Substitutions in a minibinder against 2-C-methyl-D-erythritol 4-phosphate cytidylyltransferase

The target was 2-C-methyl-D-erythritol 4-phosphate cytidylyltransferase from Syntrophobacteraceae.

Target sequence: MIVAAAGSGVRMGLPHPKQFHDLEGKPLLARTLDILHRLDFLSGAVVVAPQAFVAWAQDLVETVNPPCPVRVVAGGRERQDSVRNGLDALPSRCRWVCIHDGVRPFASPQLFRRTLAGAQKTGAAICACPAVDTVKLVRDGLVETTLNRRRVWLVQTPQVFRRDVLTAAYDRTLQEGLSATDDAALVERCGVSVAVVEGERTNVKITCPEDLHWAAAYWKEIARGGPPPGHSDVIREPKTMEDAEGRNP

Starting binder sequence: MKIYFGSRNATEENQKAFAEFLDEMLDENFTPEEKEEILEKIRSLPDGGSVVFEDASGERYFVKVSRR

Predicted structure:
Amino acid sequence: MIVAAAGSGVRMGLPHPKQFHDLEGKPLLARTLDILHRLDFLSGAVVVAPQAFVAWAQDLVETVNPPCPVRVVAGGRERQDSVRNGLDALPSRCRWVCIHDGVRPFASPQLFRRTLAGAQKTGAAICACPAVDTVKLVRDGLVETTLNRRRVWLVQTPQVFRRDVLTAAYDRTLQEGLSATDDAALVERCGVSVAVVEGERTNVKITCPEDLHWAAAYWKEIARGGPPPGHSDVIREPKTMEDAEGRNP
Amino acid sequence: MKIYFGSRNATEENQKAFAEFLDEMLDENFTPEEKEEILEKIRSLPDGGSVVFEDASGERYFVKVSRR
């Protein structure tokens, strides 16, 4: 498993990246790494952290005390470089690669199992949720068209790939100078069918202060064994469609 | 007594997978002398013990063991 934690979440005036921010007495990355105690099918993990924070990431791994072997490596400039560094850090005999965001602490073990099972069919799988809101394509501040939201899915991690499939996609991307927002997009460009499994609305990516507030409330409910009521609706607010309206080329 | 990598609740198949992952990672990133030193340290760990070690590039490794 590769844990992508090298993202540029550091803001001016903050001492460390967002994945090191506290969530109810533990750093966010450590909460995400706690899943390693639940994934009895993993051989090991690689945590990819910003170069300046490799020692801090190692301290978090020691605190989590995972059952599997874990390697901590430095990330690159962009997410693709960091995932490539994680891929190169895996033992050569690893056949399946699971990629997970270091700021998604609430993914269930069952989600990982479903995604792995999906990947065994075609060599690649993602987890995703159907879009809840109406989805528009927008160009130059004007609506171009309305998409069928039942066919639009919001992608999460984990994403699972056969190693040779993912390696070939990354090698081609390097040769062509391409970039993508996720690893499945690179694999798609190689003509590989990517399976989609149903994601989890509570499997949010913690990217802003509002996400931390929701995450704290949800964590308290889980710790008490309570059901998680409609908390996913709150988390959707940080991703507004209106941010593109004011931009001109 | 039997030494397990990772959690004592892991299956024998999982224990083998952890050991193979570690063995290959050590082979690929350390000299044979360094590997043997690391393995000796791991073998000396108590139940639930862990070790951190570093390769020449400054990359770090975590290993946990269990016994019984």

The effect of each substitution was inferred from how a structure prediction model judged the interface, so structures and outcomes alike were computed, not measured.

In round 1, F62S in the binder's third strand lowered predicted affinity relative to the starting design. An aromatic ring gave way to a small polar side chain, but neither design could be placed reliably on the target, so contacts could not explain the difference.

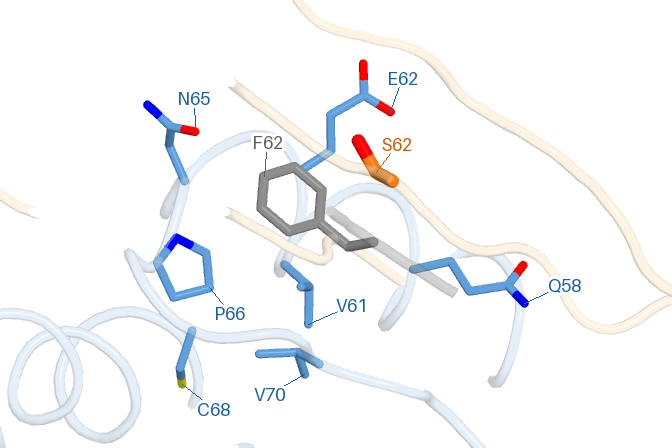
F62S near target residues V61, E62, N65 and P66, with the old side chain in gray, the new one in orange and the target's residues in blue. In every panel, a dashed line is a polar contact in that particular model; some don't hold up in repeat predictions, and the text doesn't count them.

Round 2 tried F62W at the same position, and predicted affinity was again lower. Tryptophan kept the aromatic character and added bulk, but its position on the target was also uncertain. The starting design remained the current lead.

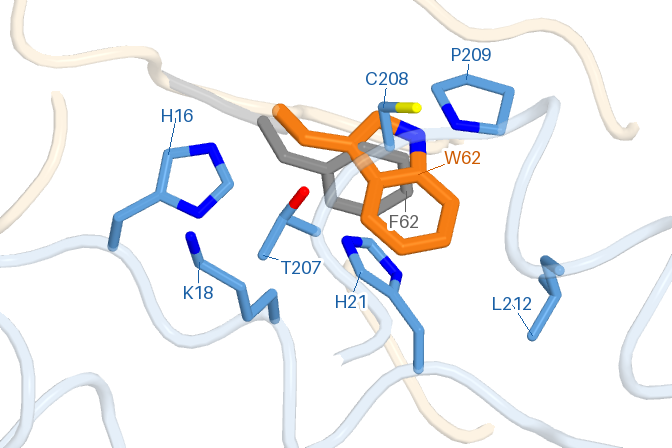
F62W, with the old binder laid onto the new pose, near target residues H16, K18, H21 and P209.

N14E, in the binder's first helix, gave lower predicted affinity in round 3. It exchanged a neutral amide for a longer, negatively charged side chain. With no dependable model of either complex, the loss could not be tied to any target residue.

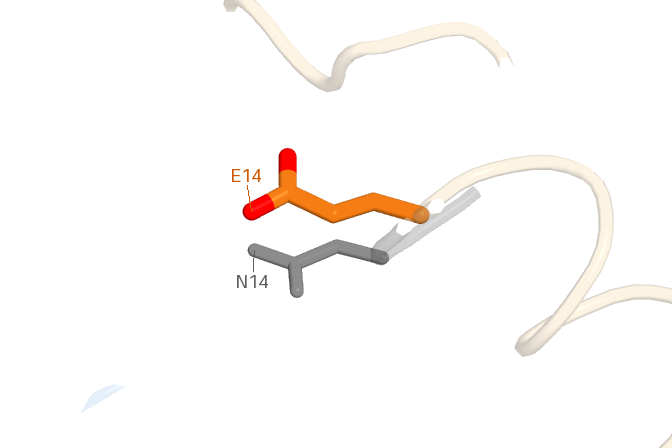
N14E, with the old binder laid onto the new pose and no target residue close enough to be drawn.

Round 4 placed V52S in the binder's second strand, and predicted affinity was higher. The binder now took up a well-defined position, in which the serine hydrogen-bonded to Q58 and E62 on a target helix. Valine has no side-chain group capable of such bonds, so a hydroxyl probably suited this polar patch better. The V52S variant became the current lead.

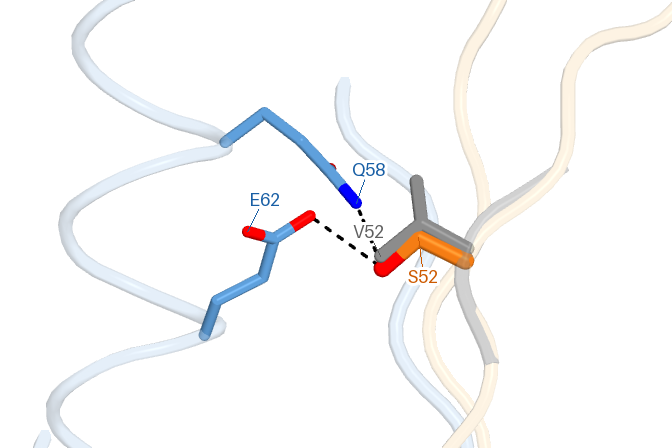
V52S with target residues Q58 and E62.

In round 5, N14E was applied to the new lead and left predicted affinity far lower. The binder's N14 had hydrogen-bonded to the backbone of target D40, whereas the variant had no reliable placement. Glutamate lacks the amide's hydrogen-bond donor and would bring a negative charge close to an aspartate, and either change could have contributed.

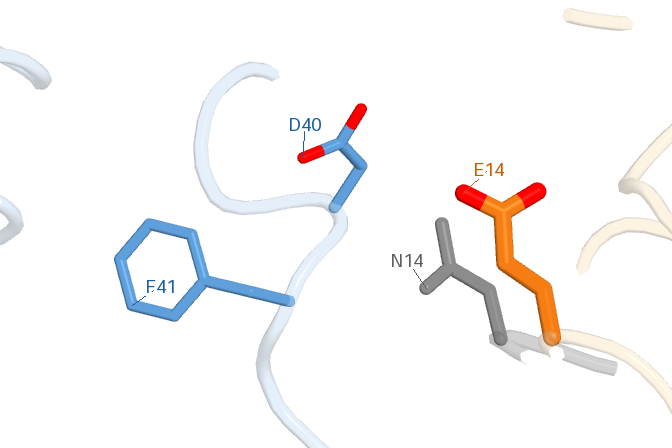
N14E laid onto the earlier design's pose, with target residues D40 and F41.

Round 6 reversed a charge in the first helix with E24R, and predicted affinity fell sharply. The glutamate had rested against P91, S92 and R93 in a target loop, hydrogen-bonding to the backbone of the latter two and forming a salt bridge with R93. The variant's binding mode was unresolved, plausibly because an attractive pair of charges had been replaced by two arginines.

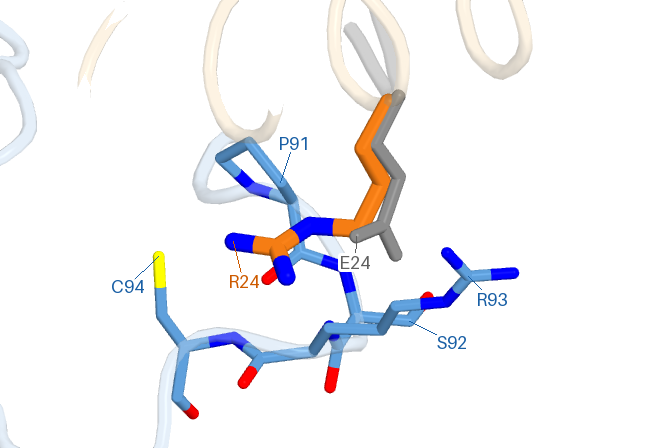
E24R laid onto the earlier design's pose, with target residues P91, S92, R93 and C94.

F62W returned in round 7 and gave much lower predicted affinity than the current lead. In that lead, the phenylalanine lay against target V61, E62, N65 and P66, while its backbone hydrogen-bonded to that of target V70. With tryptophan, the complex could no longer be modelled with confidence. The larger ring may not have fitted without disturbing the adjoining backbone pairing.

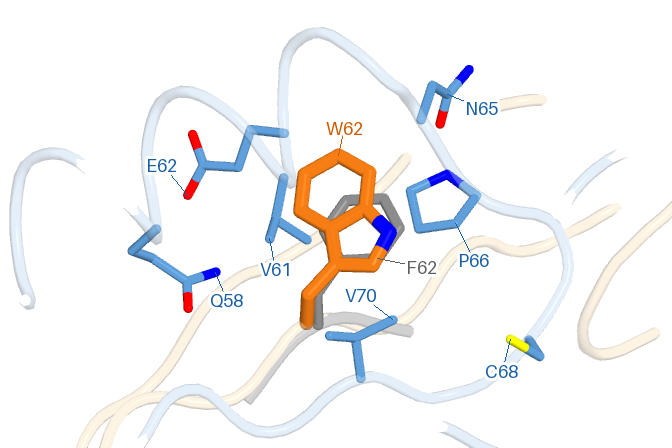
F62W with target residues V61, E62, N65, P66 and V70.

With M25V in the first helix, round 8 produced a large drop in predicted affinity. The methionine had leaned on target R71, and the valine variant found no clear position. Valine is shorter and branches close to the backbone, so it may have both failed to reach the arginine and made the helix less stable.

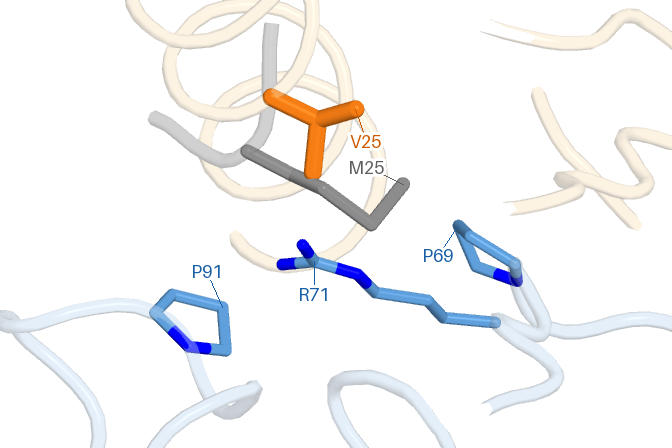
M25V with target residues P69, R71 and P91.

Round 9 introduced F18A in the same helix, and predicted affinity was far higher. The phenylalanine had touched target L42, S43, C68 and P69, of which alanine kept only S43. Elsewhere, the binder's S7 and A10 came against target D40, and its N14 traded the hydrogen bond to the D40 backbone for contact with target F41. The bulky ring had perhaps kept the neighbouring parts of the binder from settling, despite its own contacts. F18A/V52S became the current lead.

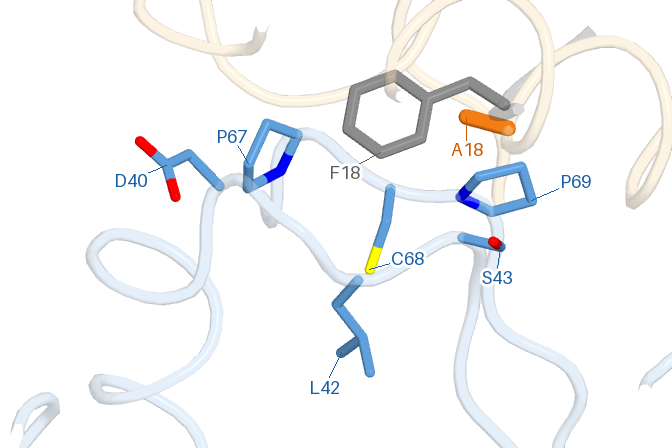
F18A with target residues D40, L42, S43, C68 and P69.

In round 10, R60D in the third strand reduced predicted affinity. The arginine had lain along target A55 and Q58. Aspartate kept the Q58 contact and the backbone hydrogen bond to target V72 but lost A55, while the binder's K64 gained contact with target P66. Its shorter reach, or its poor fit to strand geometry, may have outweighed that gain.

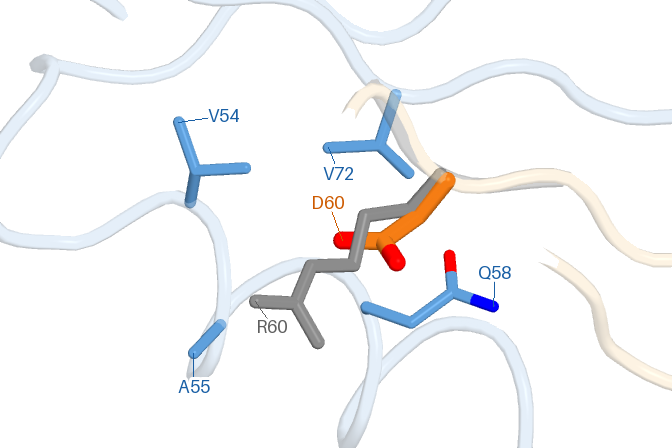
R60D with target residues A55, Q58 and V72.

S52A left predicted affinity about the same in round 11. Alanine gave up the hydrogen bonds to target Q58 and E62 and simply rested against E62. This qualified the reading of round 4: the hydroxyl appeared dispensable, at least alongside F18A, and serine's advantage over valine may have come mainly from its smaller size. The current lead kept serine.

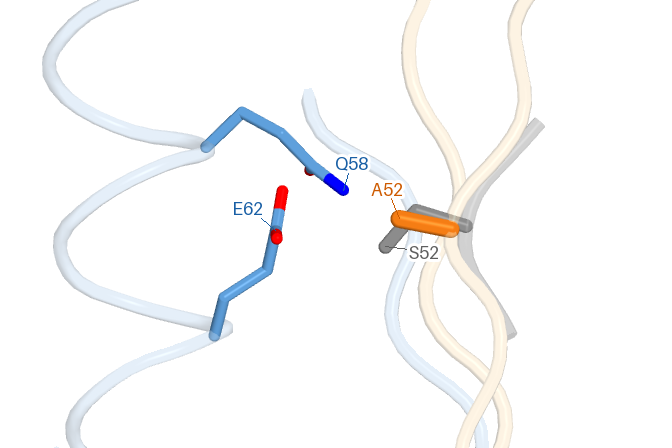
S52A with target residues Q58 and E62.

Round 12 added a hydroxyl to a ring in the first helix through F21Y, and predicted affinity was lower. Both rings occupied the site formed by target S43, G44, P69, L90, P91 and C94, but the binder's M25 lost its contact with target R71. A polar group may have been costly to bury in this largely nonpolar site, or may have nudged the helix.

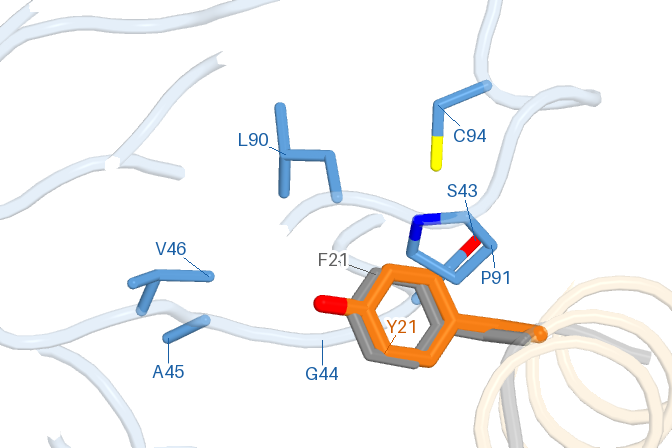
F21Y with target residues S43, G44, L90, P91 and C94.

After N14Q in round 13, predicted affinity was essentially unchanged, and the current lead kept asparagine. Both amides lay against target F41. Since glutamine is about as long as glutamate, the earlier losses with N14E seemed more likely to reflect charge than length, although those rounds preceded F18A.

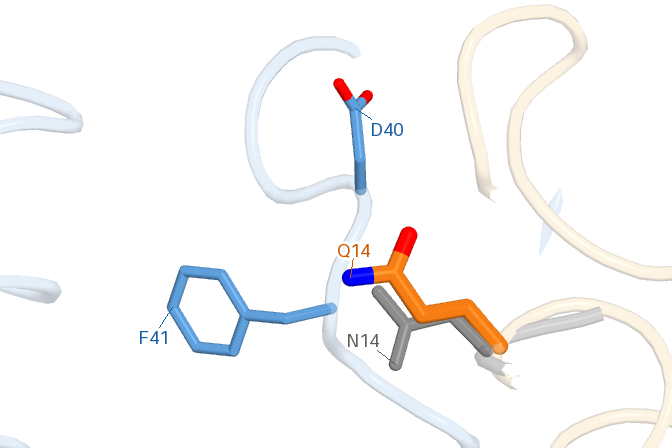
N14Q with target residues D40 and F41.

Round 14 put G6Y in a binder loop, with far lower predicted affinity as the result. Glycine had made a backbone-to-backbone hydrogen bond with target P67. Tyrosine instead touched target D40, P67 and C68 and hydrogen-bonded to the backbone of target L42. The binder's S7 and A10 left target D40, while its N14 engaged that residue and its F5 reached target P69. The new contacts apparently could not replace the close backbone approach that glycine allowed.

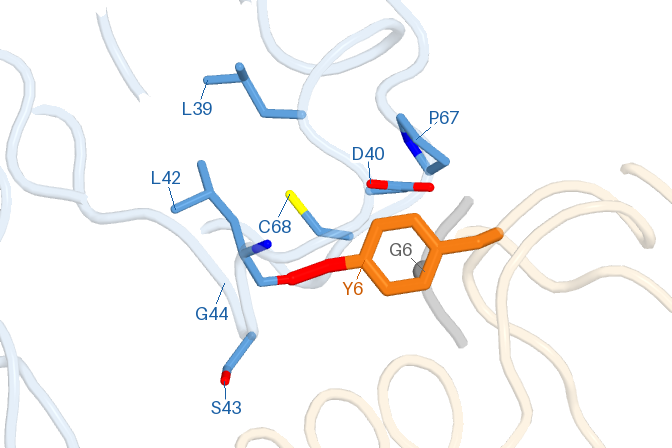
G6Y with target residues D40, L42, P67 and C68.

E59F, in the third strand, lowered predicted affinity greatly in round 15. The glutamate had formed a salt bridge with target R71 and touched target V73. Phenylalanine touched both but could not pair with the arginine's charge, which was the likely cost. The binder's E28 also lost its hydrogen bond to the backbone of target S92.

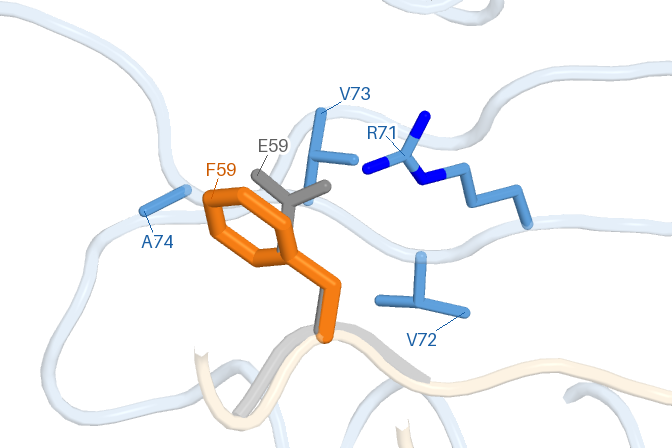
E59F with target residues R71 and V73.

In round 16, the substitution was N29W in the first helix, and predicted affinity declined. Asparagine had hydrogen-bonded to target R71. Tryptophan spread over target R71, A89, L90 and P91 without that bond, and the binder's R60 lost contact with target A55. As in the preceding round, a polar partner for the target's arginine seemed to be worth more than added surface.

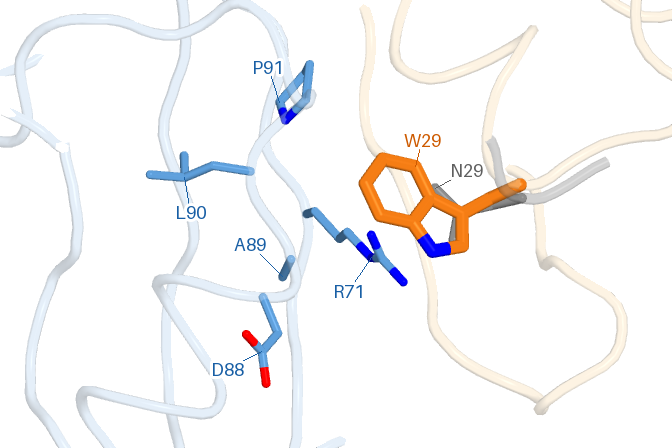
N29W with target residues R71, A89, L90 and P91.

Round 17 changed the neighbouring helix position with E28L, which made predicted affinity lower. The glutamate had sat against target P91 and hydrogen-bonded to both the backbone and side chain of target S92, whereas leucine only grazed P91. The binder's E24 picked up a hydrogen bond to S92, but this was apparently too little to compensate.

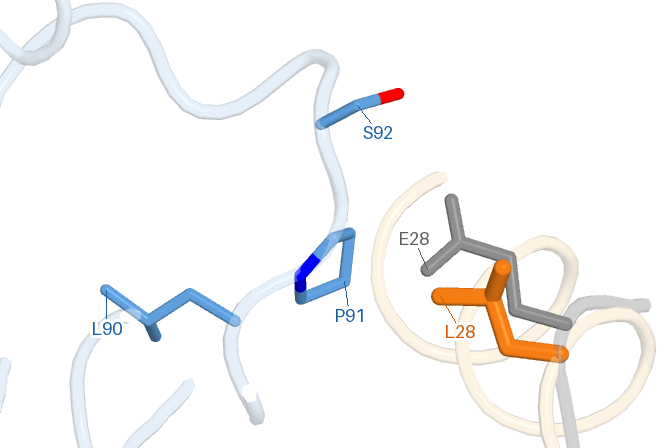
E28L with target residues L90, P91 and S92.

F21W gave lower predicted affinity in round 18. The larger ring kept target G44, P69, L90 and P91, lost S43 and C94, and reached A45, V46 and R71. Contacts shifted elsewhere too: the binder's N14, A18 and E24 gained interactions with target F41, P69 and S92, respectively, while its A10, E24 and E28 lost ones with target D40, R93 and the S92 backbone. Together with F21Y, this suggested a site better matched to phenylalanine than to a larger or more polar ring.

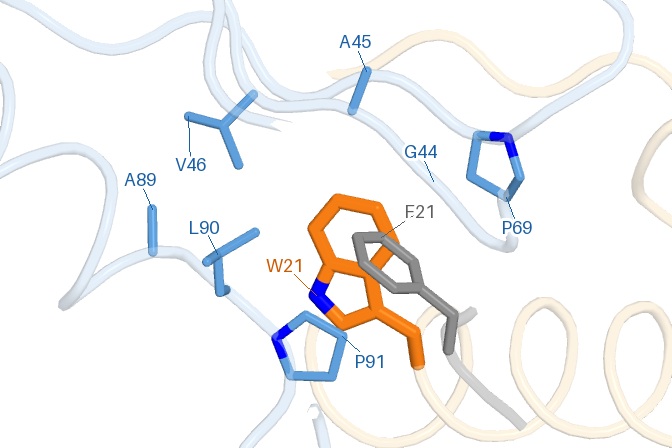
F21W with target residues G44, A45, V46, P69, L90 and P91.

The best design overall was F18A/V52S, which had a confidently modelled interface and far higher predicted affinity than the starting design.

Final binder sequence: MKIYFGSRNATEENQKAAAEFLDEMLDENFTPEEKEEILEKIRSLPDGGSVSFEDASGERYFVKVSRR

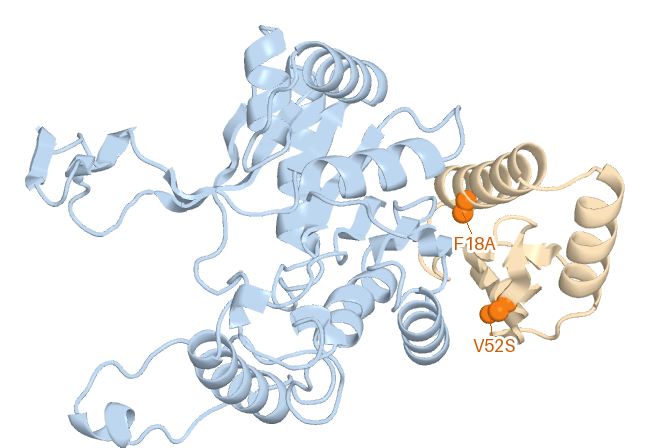
The whole final complex, with the target in pale blue, the binder in pale orange and the side chains changed by F18A/V52S as orange spheres.

Against this target, the predictions favored a binder whose first helix and third strand carried most of the interface. Phenylalanine was preferred at binder position 21, among target P69, L90 and P91, and at position 62, beside target V61 and P66. The backbones of binder R60 and F62 paired with target V72 and V70, and arginine did better than aspartate at position 60. Around target R71, the favored arrangement combined an acid at binder position 59, a hydrogen-bonding amide at 29 and a long nonpolar side chain at 25. Binder D55 and Y61 also engaged that arginine but were not varied. Glutamates at binder positions 24 and 28 suited the target loop from P91 to R93.

Elsewhere on the binder, the predictions favored small or neutral residues: glycine at 6, alanine at 18, serine or alanine at 52, and an uncharged amide at 14. They weighed against bulky rings at 6 and 18, larger rings at 21 and 62, serine at 62, a negative charge near target D40, a positive charge near target R93, and nonpolar replacements for the polar partners of target R71 and S92, even when the replacement touched more of the target.